Q: The target is the heat-shock protein Hsp20 from Cytobacillus: MNHKDENETDGLSEIEKWLETFFLDPLTSYMDQTTFRIDLYETDDQIIIEALLLDFHSPDVIVHLHRDCVVICVAQANIEKLVKREINLPFSVIDKNVYGHLHNNILEIFISKNEPGLGKNRRMLFYEEK

The starting minibinder is: SFLDNITVEDVEAIFKKHMDKLREKAEKLGEKNPEKKKWYLQVIELFIKFATKKFERILAESSSPEVAYKKMKYLVKRVNKKADEFFGQ

Modelled complex:
Amino acid sequence: MNHKDENETDGLSEIEKWLETFFLDPLTSYMDQTTFRIDLYETDDQIIIEALLLDFHSPDVIVHLHRDCVVICVAQANIEKLVKREINLPFSVIDKNVYGHLHNNILEIFISKNEPGLGKNRRMLFYEEK
Amino acid sequence: SFLDNITVEDVEAIFKKHMDKLREKAEKLGEKNPEKKKWYLQVIELFIKFATKKFERILAESSSPEVAYKKMKYLVKRVNKKADEFFGQ
């Protein structure tokens, strides 16, 4: 220990940058920057997918459930533009109970890990009035 | 049940309790290695700073206090696991 580590402050700065990245993104890609941000949460019995649609005006959302993938398609009112994200999950979602809602341009999708779904609706529609 | 009438204030209090426990963990590590005590405390405060920022977003973005609680439990679990890994636990 004869050399003073002149990077002690830099060491904390590096940890701070690392923590910032850790808390921003278990799944962040540049797609968050070019489409919209997704956050994932896992509880004992559910996966919660959160989509931040804050940059959209009056979004209309279609969510497609595939075998092990969820596709979120967003259309903005009065603009012919469709933006989508695909979220791969490590288990089958097509046969699970799934529900969600959209409020204040934030979409929450709740996917049960265990509770069976009906298997009938592979497609959900969300929108907010005014 | 516990979640039926949970409030935002309840969720906030629970989150604070978990952050206090993280501080206690860093204090105990510092007692075992006094030369590194300042470092442990500085690092844990960074963990708490960013966990708190994420928690504030969870509160603002969640549809209900019940949903916020669920998201907060996951956040706390991740923070505790990462802190344990960082400190060699």
């Amino acid at each position: 220990m004869n050399h003073k580590d002149e990077n002690e402050t830099d060491g904390l700065s590096e940890i701070e940058k690392w923590l910032e990245t850790f808390f921003l993104d278990p799944l962040t890609s540049y797609m968050d920057q070019t489409t919209f941000r997704i956050d994932l949460y896992e509880t004992d019995d559910q996966i919660i997918i959160e989509a931040l649609l804050l940059d959209f005006h009056s979004p209309d959302v279609i969510v497609h459930l595939h075998r092990d993938c969820v596709v979120i398609c967003v259309a903005q009112a009065n603009i012919e533009k469709l933006v989508k994200r695909e979220i791969n999950l490590p288990f089958s979602v097509i046969d699970k109970n799934v529900y969600g809602h959209l409020h204040n341009n934030i979409l929450e999708i709740f996917i049960s890990k265990n509770e069976p779904g009906l298997g009938k609706n592979r497609r959900m529609l969300f929108y907010e009035e005014k | 049940s516990f979640l039926d009438n949970i409030t935002v204030e309840d969720v906030e209090a629970i989150f604070k309790k978990h952050m206090d426990k993280l501080r206690e963990k860093a204090e105990k590590l510092g007692e075992k290695n006094p030369e590194k005590k300042k470092w442990y405390l500085q690092v844990i405060e960074l963990f708490i700073k960013f966990a708190t920022k994420k928690f504030e977003r969870i509160l603002a973005e969640s549809s209900s206090p019940e949903v916020a609680y669920k998201k907060m439990k996951y956040l706390v679990k991740r923070v505790n696991k990462k802190a344990d890994e960082f400190f060699g636990q």

A: Every structure and effect on binding here is a computed prediction, presumably a reasonable guess, but not a measurement.

Q: Does the first step, W39I+Q42R+F50K+K70R in the binder, leave binding unchanged?

A: No, predicted binding goes down. Unlike W39, I39 hardly reaches target L12 and misses I15. K50 gains a salt bridge to target E20 but stops touching E16, while both arginines keep the old contacts. Lost hydrophobic packing is a plausible cause, though no substitution is isolated.

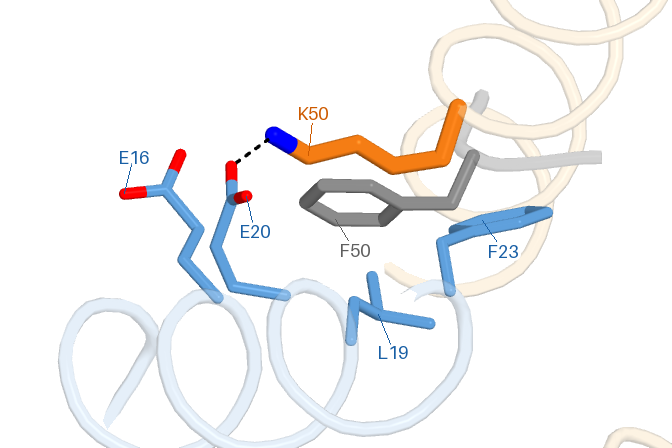
F50K beside target E16, L19, E20 and F23, with the old side chain gray, the new one orange and target residues blue. Dashes in these pictures mark polar contacts in a single prediction; the description keeps to bonds found in a majority of the models.

Q: Does S63T weaken or strengthen association with the target?

A: It weakens the modelled association. This loop residue keeps its hydrogen bonds to target E108, but now leans on E108 instead of H101. Threonine's extra methyl may fit poorly here.

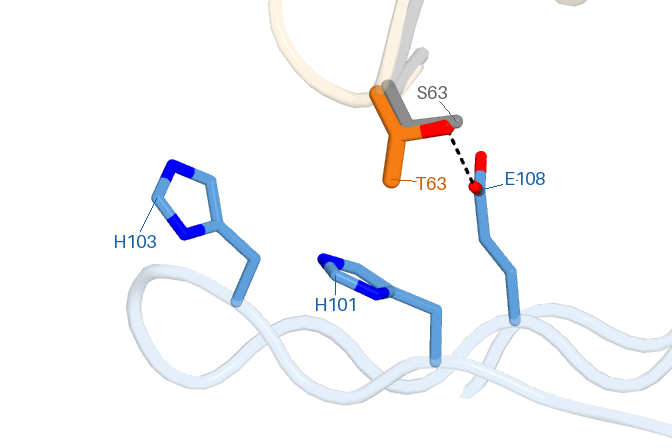
S63T with target H101, H103 and E108.

Q: What verdict would you give F47V+A51I+S63W+K70P?

A: Very unfavourable; predicted binding falls sharply. W63 lies against target H101 and H103 but loses the hydrogen bonds to E108. V47 only grazes target L19, position 51 loses target F23, and P70, a likely helix breaker, loses target Q46. Salt bridges to target E16 and D39 also disappear, so the damage may be shared.

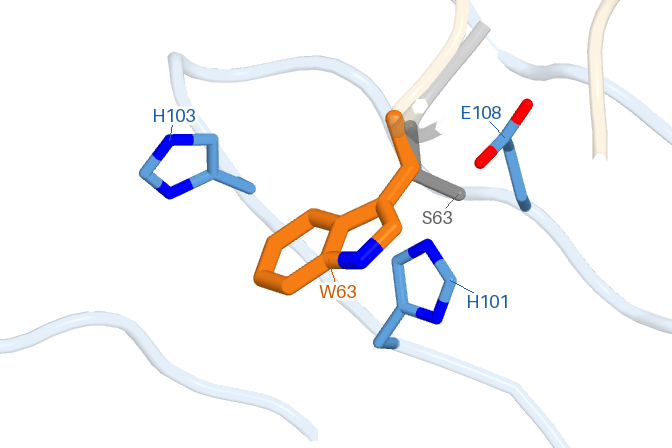
S63W with target H101, H103 and E108.

Q: Does F86L leave binding unchanged?

A: Yes, the prediction is about the same. Leucine in the binder's third helix still meets target I15, although binder W39 loses that contact. A ring seems unnecessary at 86. The starting design remains the running best.

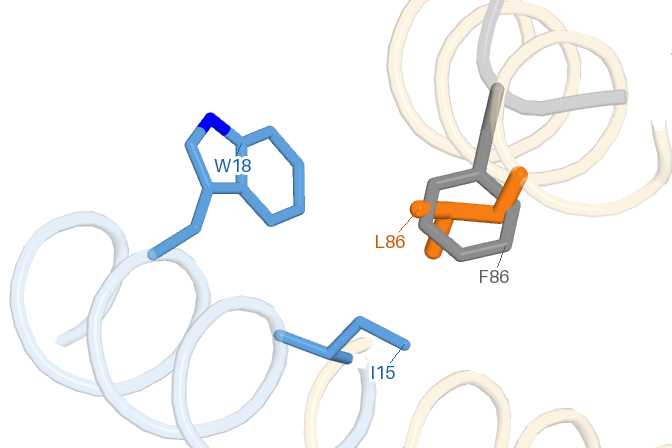
F86L near target I15 and W18.

Q: Does K71E weaken or strengthen the association?

A: It is predicted to weaken it greatly, leaving no reliable bound arrangement. Binder K71, in the third helix, rests against target Y41 and I48 and forms salt bridges with E50 and E108. Glutamate would presumably repel those acids.

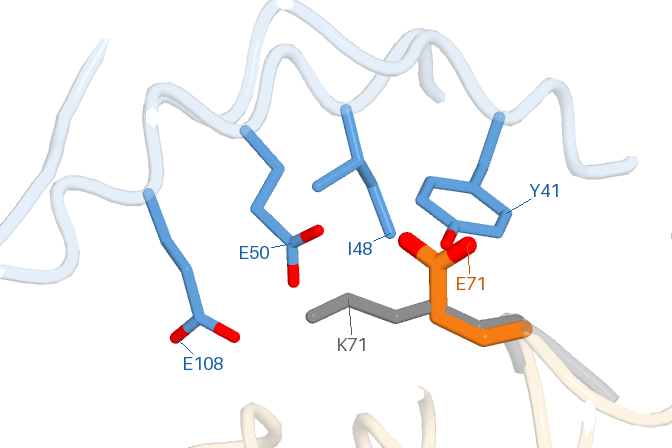
K71E overlaid on the earlier pose, with target Y41, I48, E50 and E108.

Q: How would you judge F47Y+K73R+V79K+K82Y?

A: Very unfavourable; expected binding drops steeply. Originally, binder F47 contacts target L19, V79 contacts F23, and K82 contacts W18 and F22, while K73 only brushes D44. The variant cannot be placed with confidence. Burying a charge at 79 could be costly, but that is only an inference.

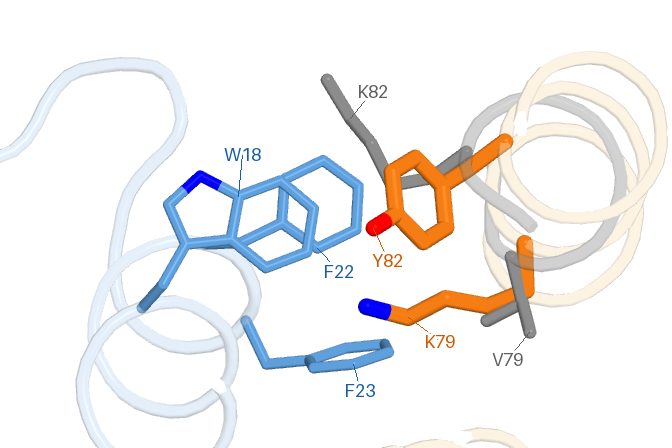
K82Y and V79K overlaid on the earlier pose, with target W18, F22 and F23.

Q: Is binding unchanged by F86M?

A: Yes, essentially unchanged in the prediction. Methionine keeps target I15 and reaches W18, and binder F47 picks up target F23. These added contacts bring no clear benefit, so the substitution is not kept.

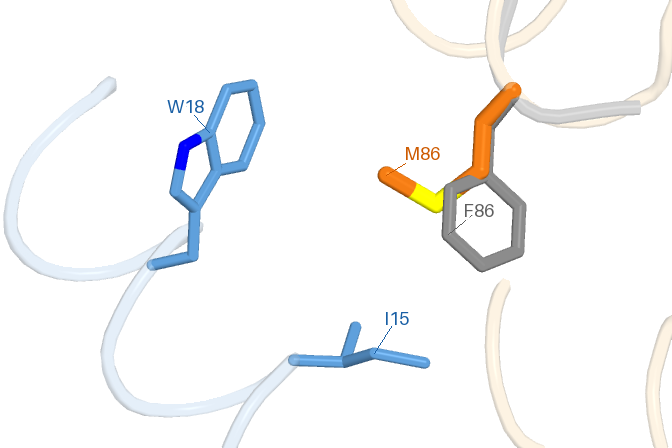
F86M near target I15 and W18.

Q: Does S62N+K70N+R78F+F86D weaken or strengthen the association?

A: It greatly weakens predicted association, and no dependable complex emerges. Phenylalanine cannot reproduce binder R78's hydrogen bond to the backbone of target F22, and D86 would put a charge beside target I15. Binder K70's bond to target Q46 may also go, whereas S62 has little contact to lose.

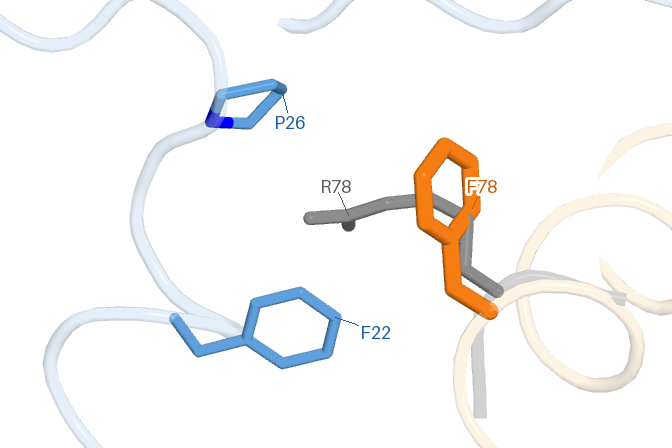
R78F overlaid on the earlier pose, with target F22 and P26.

Q: What is your verdict on Y74W+L75M+R78E+F86I?

A: Neutral; modelled binding is about flat. W74 adds target F22 to its contacts with Y41 and E42, while M75 and I86 retain target F23 and I15, respectively. E78 loses the hydrogen bond to target F22, and binder K49 loses its salt bridge to target E16. Gains and losses may cancel.

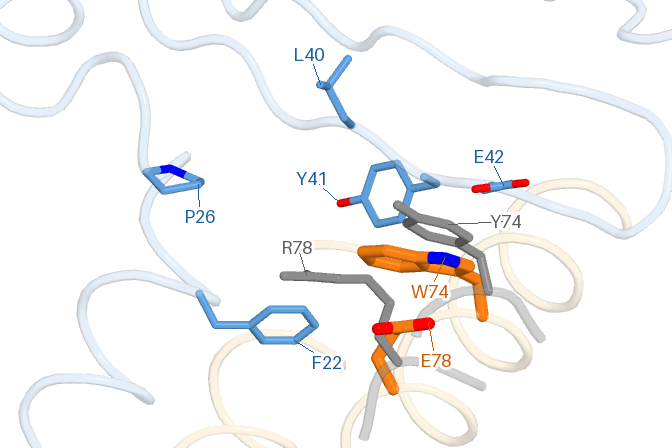
Y74W and R78E with target F22, Y41 and E42.

Q: Does W39Y+L46N+S62M+S63H leave binding unchanged?

A: No, predicted binding goes far down. Beforehand, binder W39 and L46 cover target L12, I15 and E16, and binder S63 hydrogen-bonds to target E108. Crowding in the loop or added polarity at 46 could be responsible, but the variant's placement is too uncertain to tell.

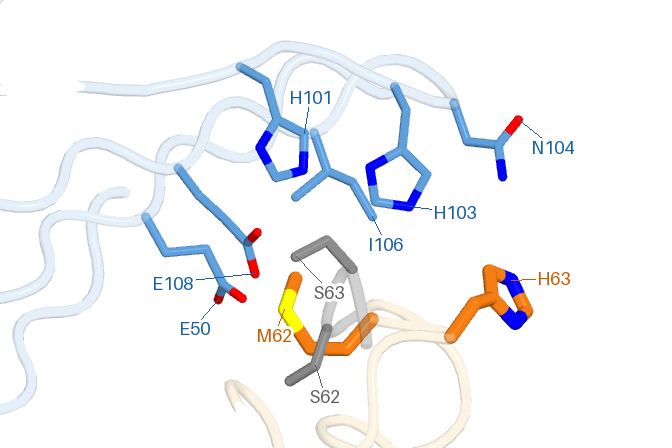
S63H and S62M overlaid on the earlier pose, near target H101, H103 and E108.

Q: Does E61T weaken or strengthen the association?

A: It strengthens it, as modelled. Binder E61, at the end of the second helix, sits close to the target's acidic D39 and E50. Threonine removes that charge, hydrogen-bonds to target E50 and stays against I106. Relief of repulsion probably helps, and this variant becomes the running best.

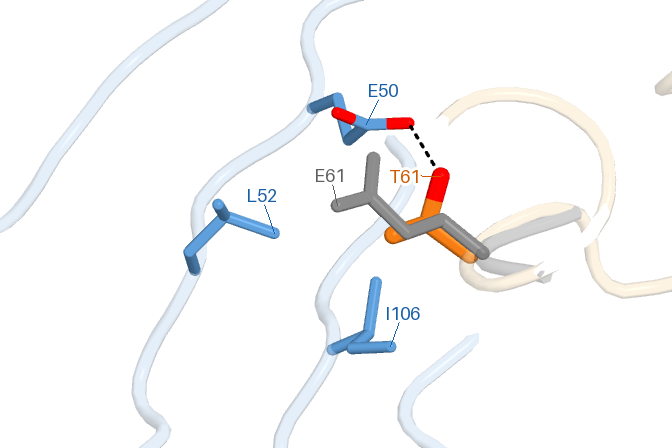
E61T with target E50, L52 and I106.

Q: What verdict would you give K71F on top of that?

A: Very unfavourable; predicted binding plunges, with no trustworthy pose. Phenylalanine might still cover target Y41 and I48, but cannot form salt bridges with E50 and E108. Together with K71E, this suggests that the positive charge itself matters.

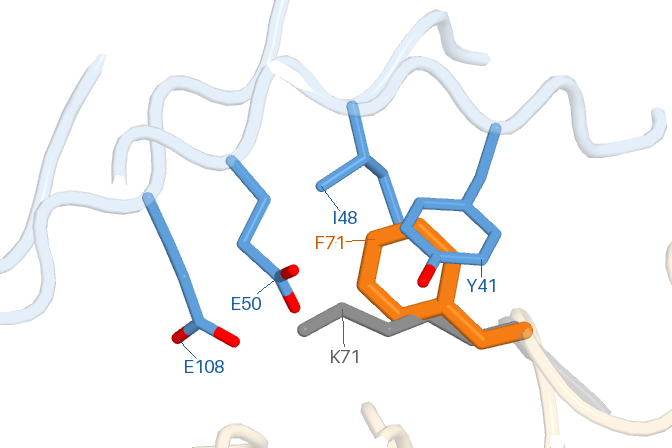
K71F overlaid on the earlier pose, with target Y41, I48, E50 and E108.

Q: Does F86M leave binding unchanged now that the binder carries T61?

A: Yes, computed binding stays about level. Methionine touches target I15 as phenylalanine does, again suggesting tolerance for different hydrophobic side chains. The running best keeps F86.

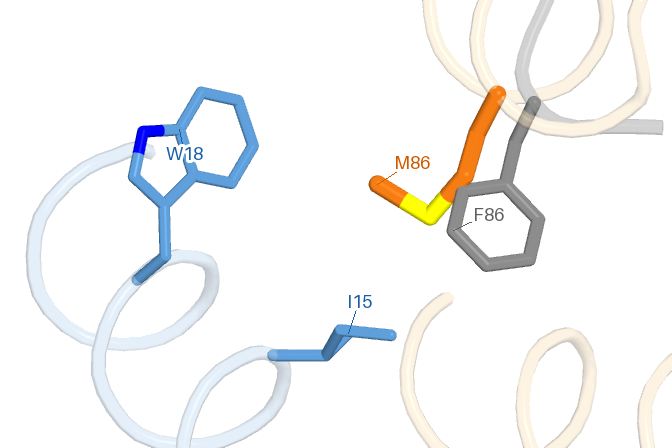
F86M beside target I15 and W18.

Q: Does F50L+A51M+K53W+I58W weaken or strengthen the association?

A: It severely weakens the predicted association. Binder F50 spans target E16, L19, E20, F23 and L24, with binder A51 on F23 and K53 on L24. None of their replacements holds a stable contact. W58 gains a hydrogen bond to target Y41, apparently too little to offset the lost packing along the target helix.

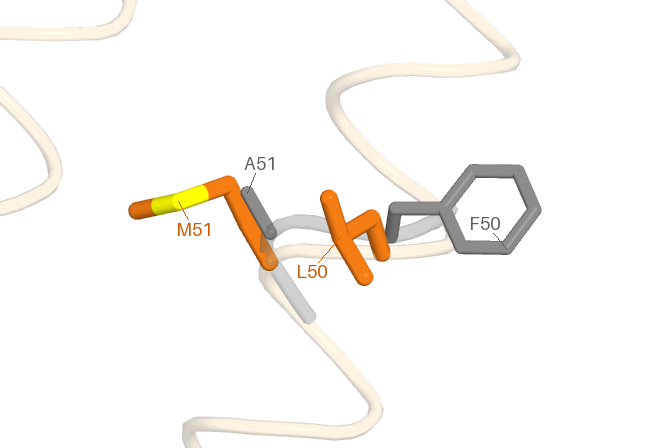
F50L and A51M, with the old binder overlaid on the new pose and no target residue near enough to draw.

Q: How would you judge W39F?

A: Neutral; expected binding is roughly flat. Phenylalanine in the second helix preserves the contacts with target L12 and I15, so a smaller aromatic ring seems sufficient. W39 stays.

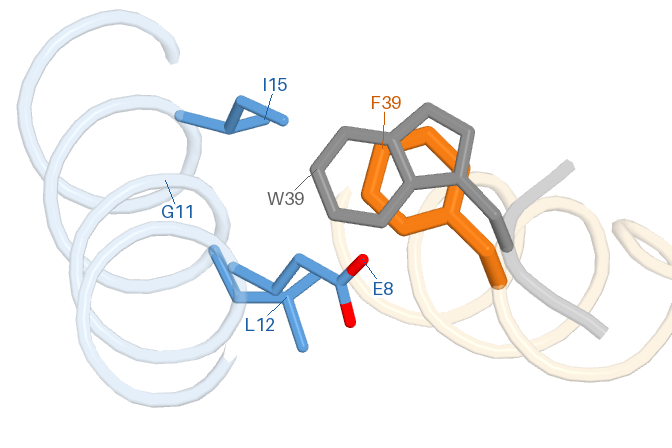
W39F with target E8, G11, L12 and I15.

Q: Does L46M leave binding unchanged?

A: Yes, much the same in the prediction. Methionine, also in the second helix, keeps target E16 and extends to L12. The extra reach brings no clear gain, so L46 stays.

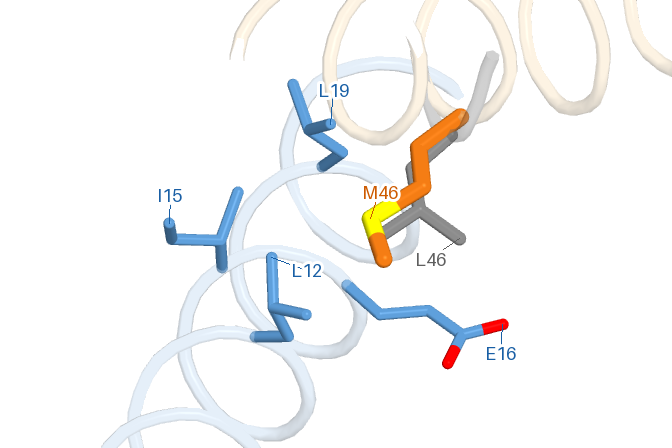
L46M with target L12, I15, E16 and L19.

Q: Does K21N+E31K+F47W+L75N weaken or strengthen the association?

A: It strengthens the modelled association, and all four substitutions join the running best. W47 keeps target L19 and F23 and adds W18, while binder K54 and R57 gain contacts with target L24. N75 gives up target F23, and positions 21 and 31, in the first helix, have no lasting target contact before or after. The larger ring at 47 is a plausible contributor, but its effect is not isolated.

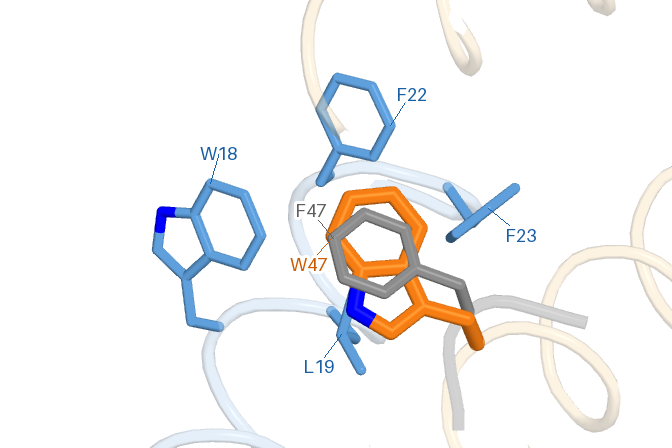
F47W with target W18, L19, F22 and F23.

Q: What verdict would you give F50H+R57Q+E66K+F86M?

A: Unfavourable; predicted binding goes down. H50 hydrogen-bonds to target E16, and Q57 to target R37 and D39, but binder positions 50, 53, 54 and 57 all lose target L24. M86 keeps the old contacts, and K66 makes no stable one. The new polar bonds may not repay the uncovering of L24.

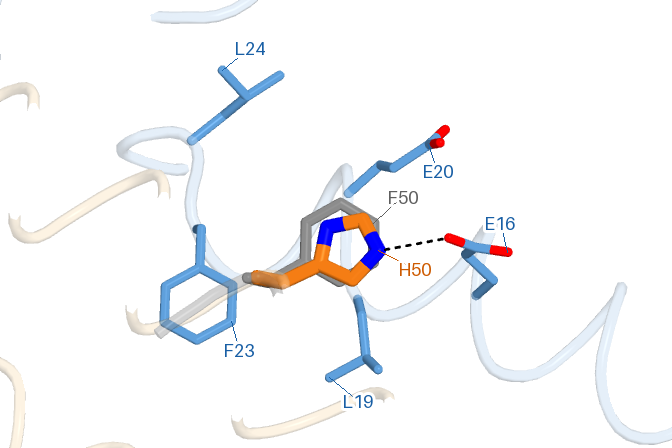
F50H with target E16, L19, E20, F23 and L24.

Q: Which design comes out best overall?

A: The one carrying K21N+E31K+F47W+E61T+L75N, which has a confidently modelled interface and is predicted to bind better than the start: SFLDNITVEDVEAIFKKHMDNLREKAEKLGKKNPEKKKWYLQVIELWIKFATKKFERILATSSSPEVAYKKMKYNVKRVNKKADEFFGQ

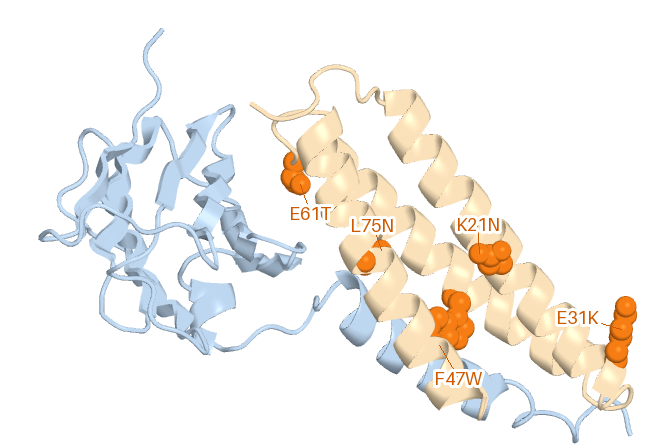
The whole final complex, with the target pale blue, the binder pale orange and side chains that differ from the start as orange spheres.

Q: What does this target want from a binder?

A: The predictions favour hydrophobic cover along the target's helical stretch from L12 to L24. On the binder, that means tryptophan or phenylalanine at 39, phenylalanine at 50 and a large aromatic at 47, with tryptophan in the best design. Position 46 accepts leucine or methionine, and 86 accepts either of those or phenylalanine.

Against the target's acidic strands, they favour lysine at binder position 71 to pair with target E50 and E108, neutral threonine at 61, and a small serine at 63 that hydrogen-bonds to target E108.

They disfavour an acid at binder position 61, loss of the positive charge at 71 and extra bulk at 63. Polar replacements at 50, larger residues at 51 and charges at 79 or 86 also look risky, though that evidence comes only from combined substitutions.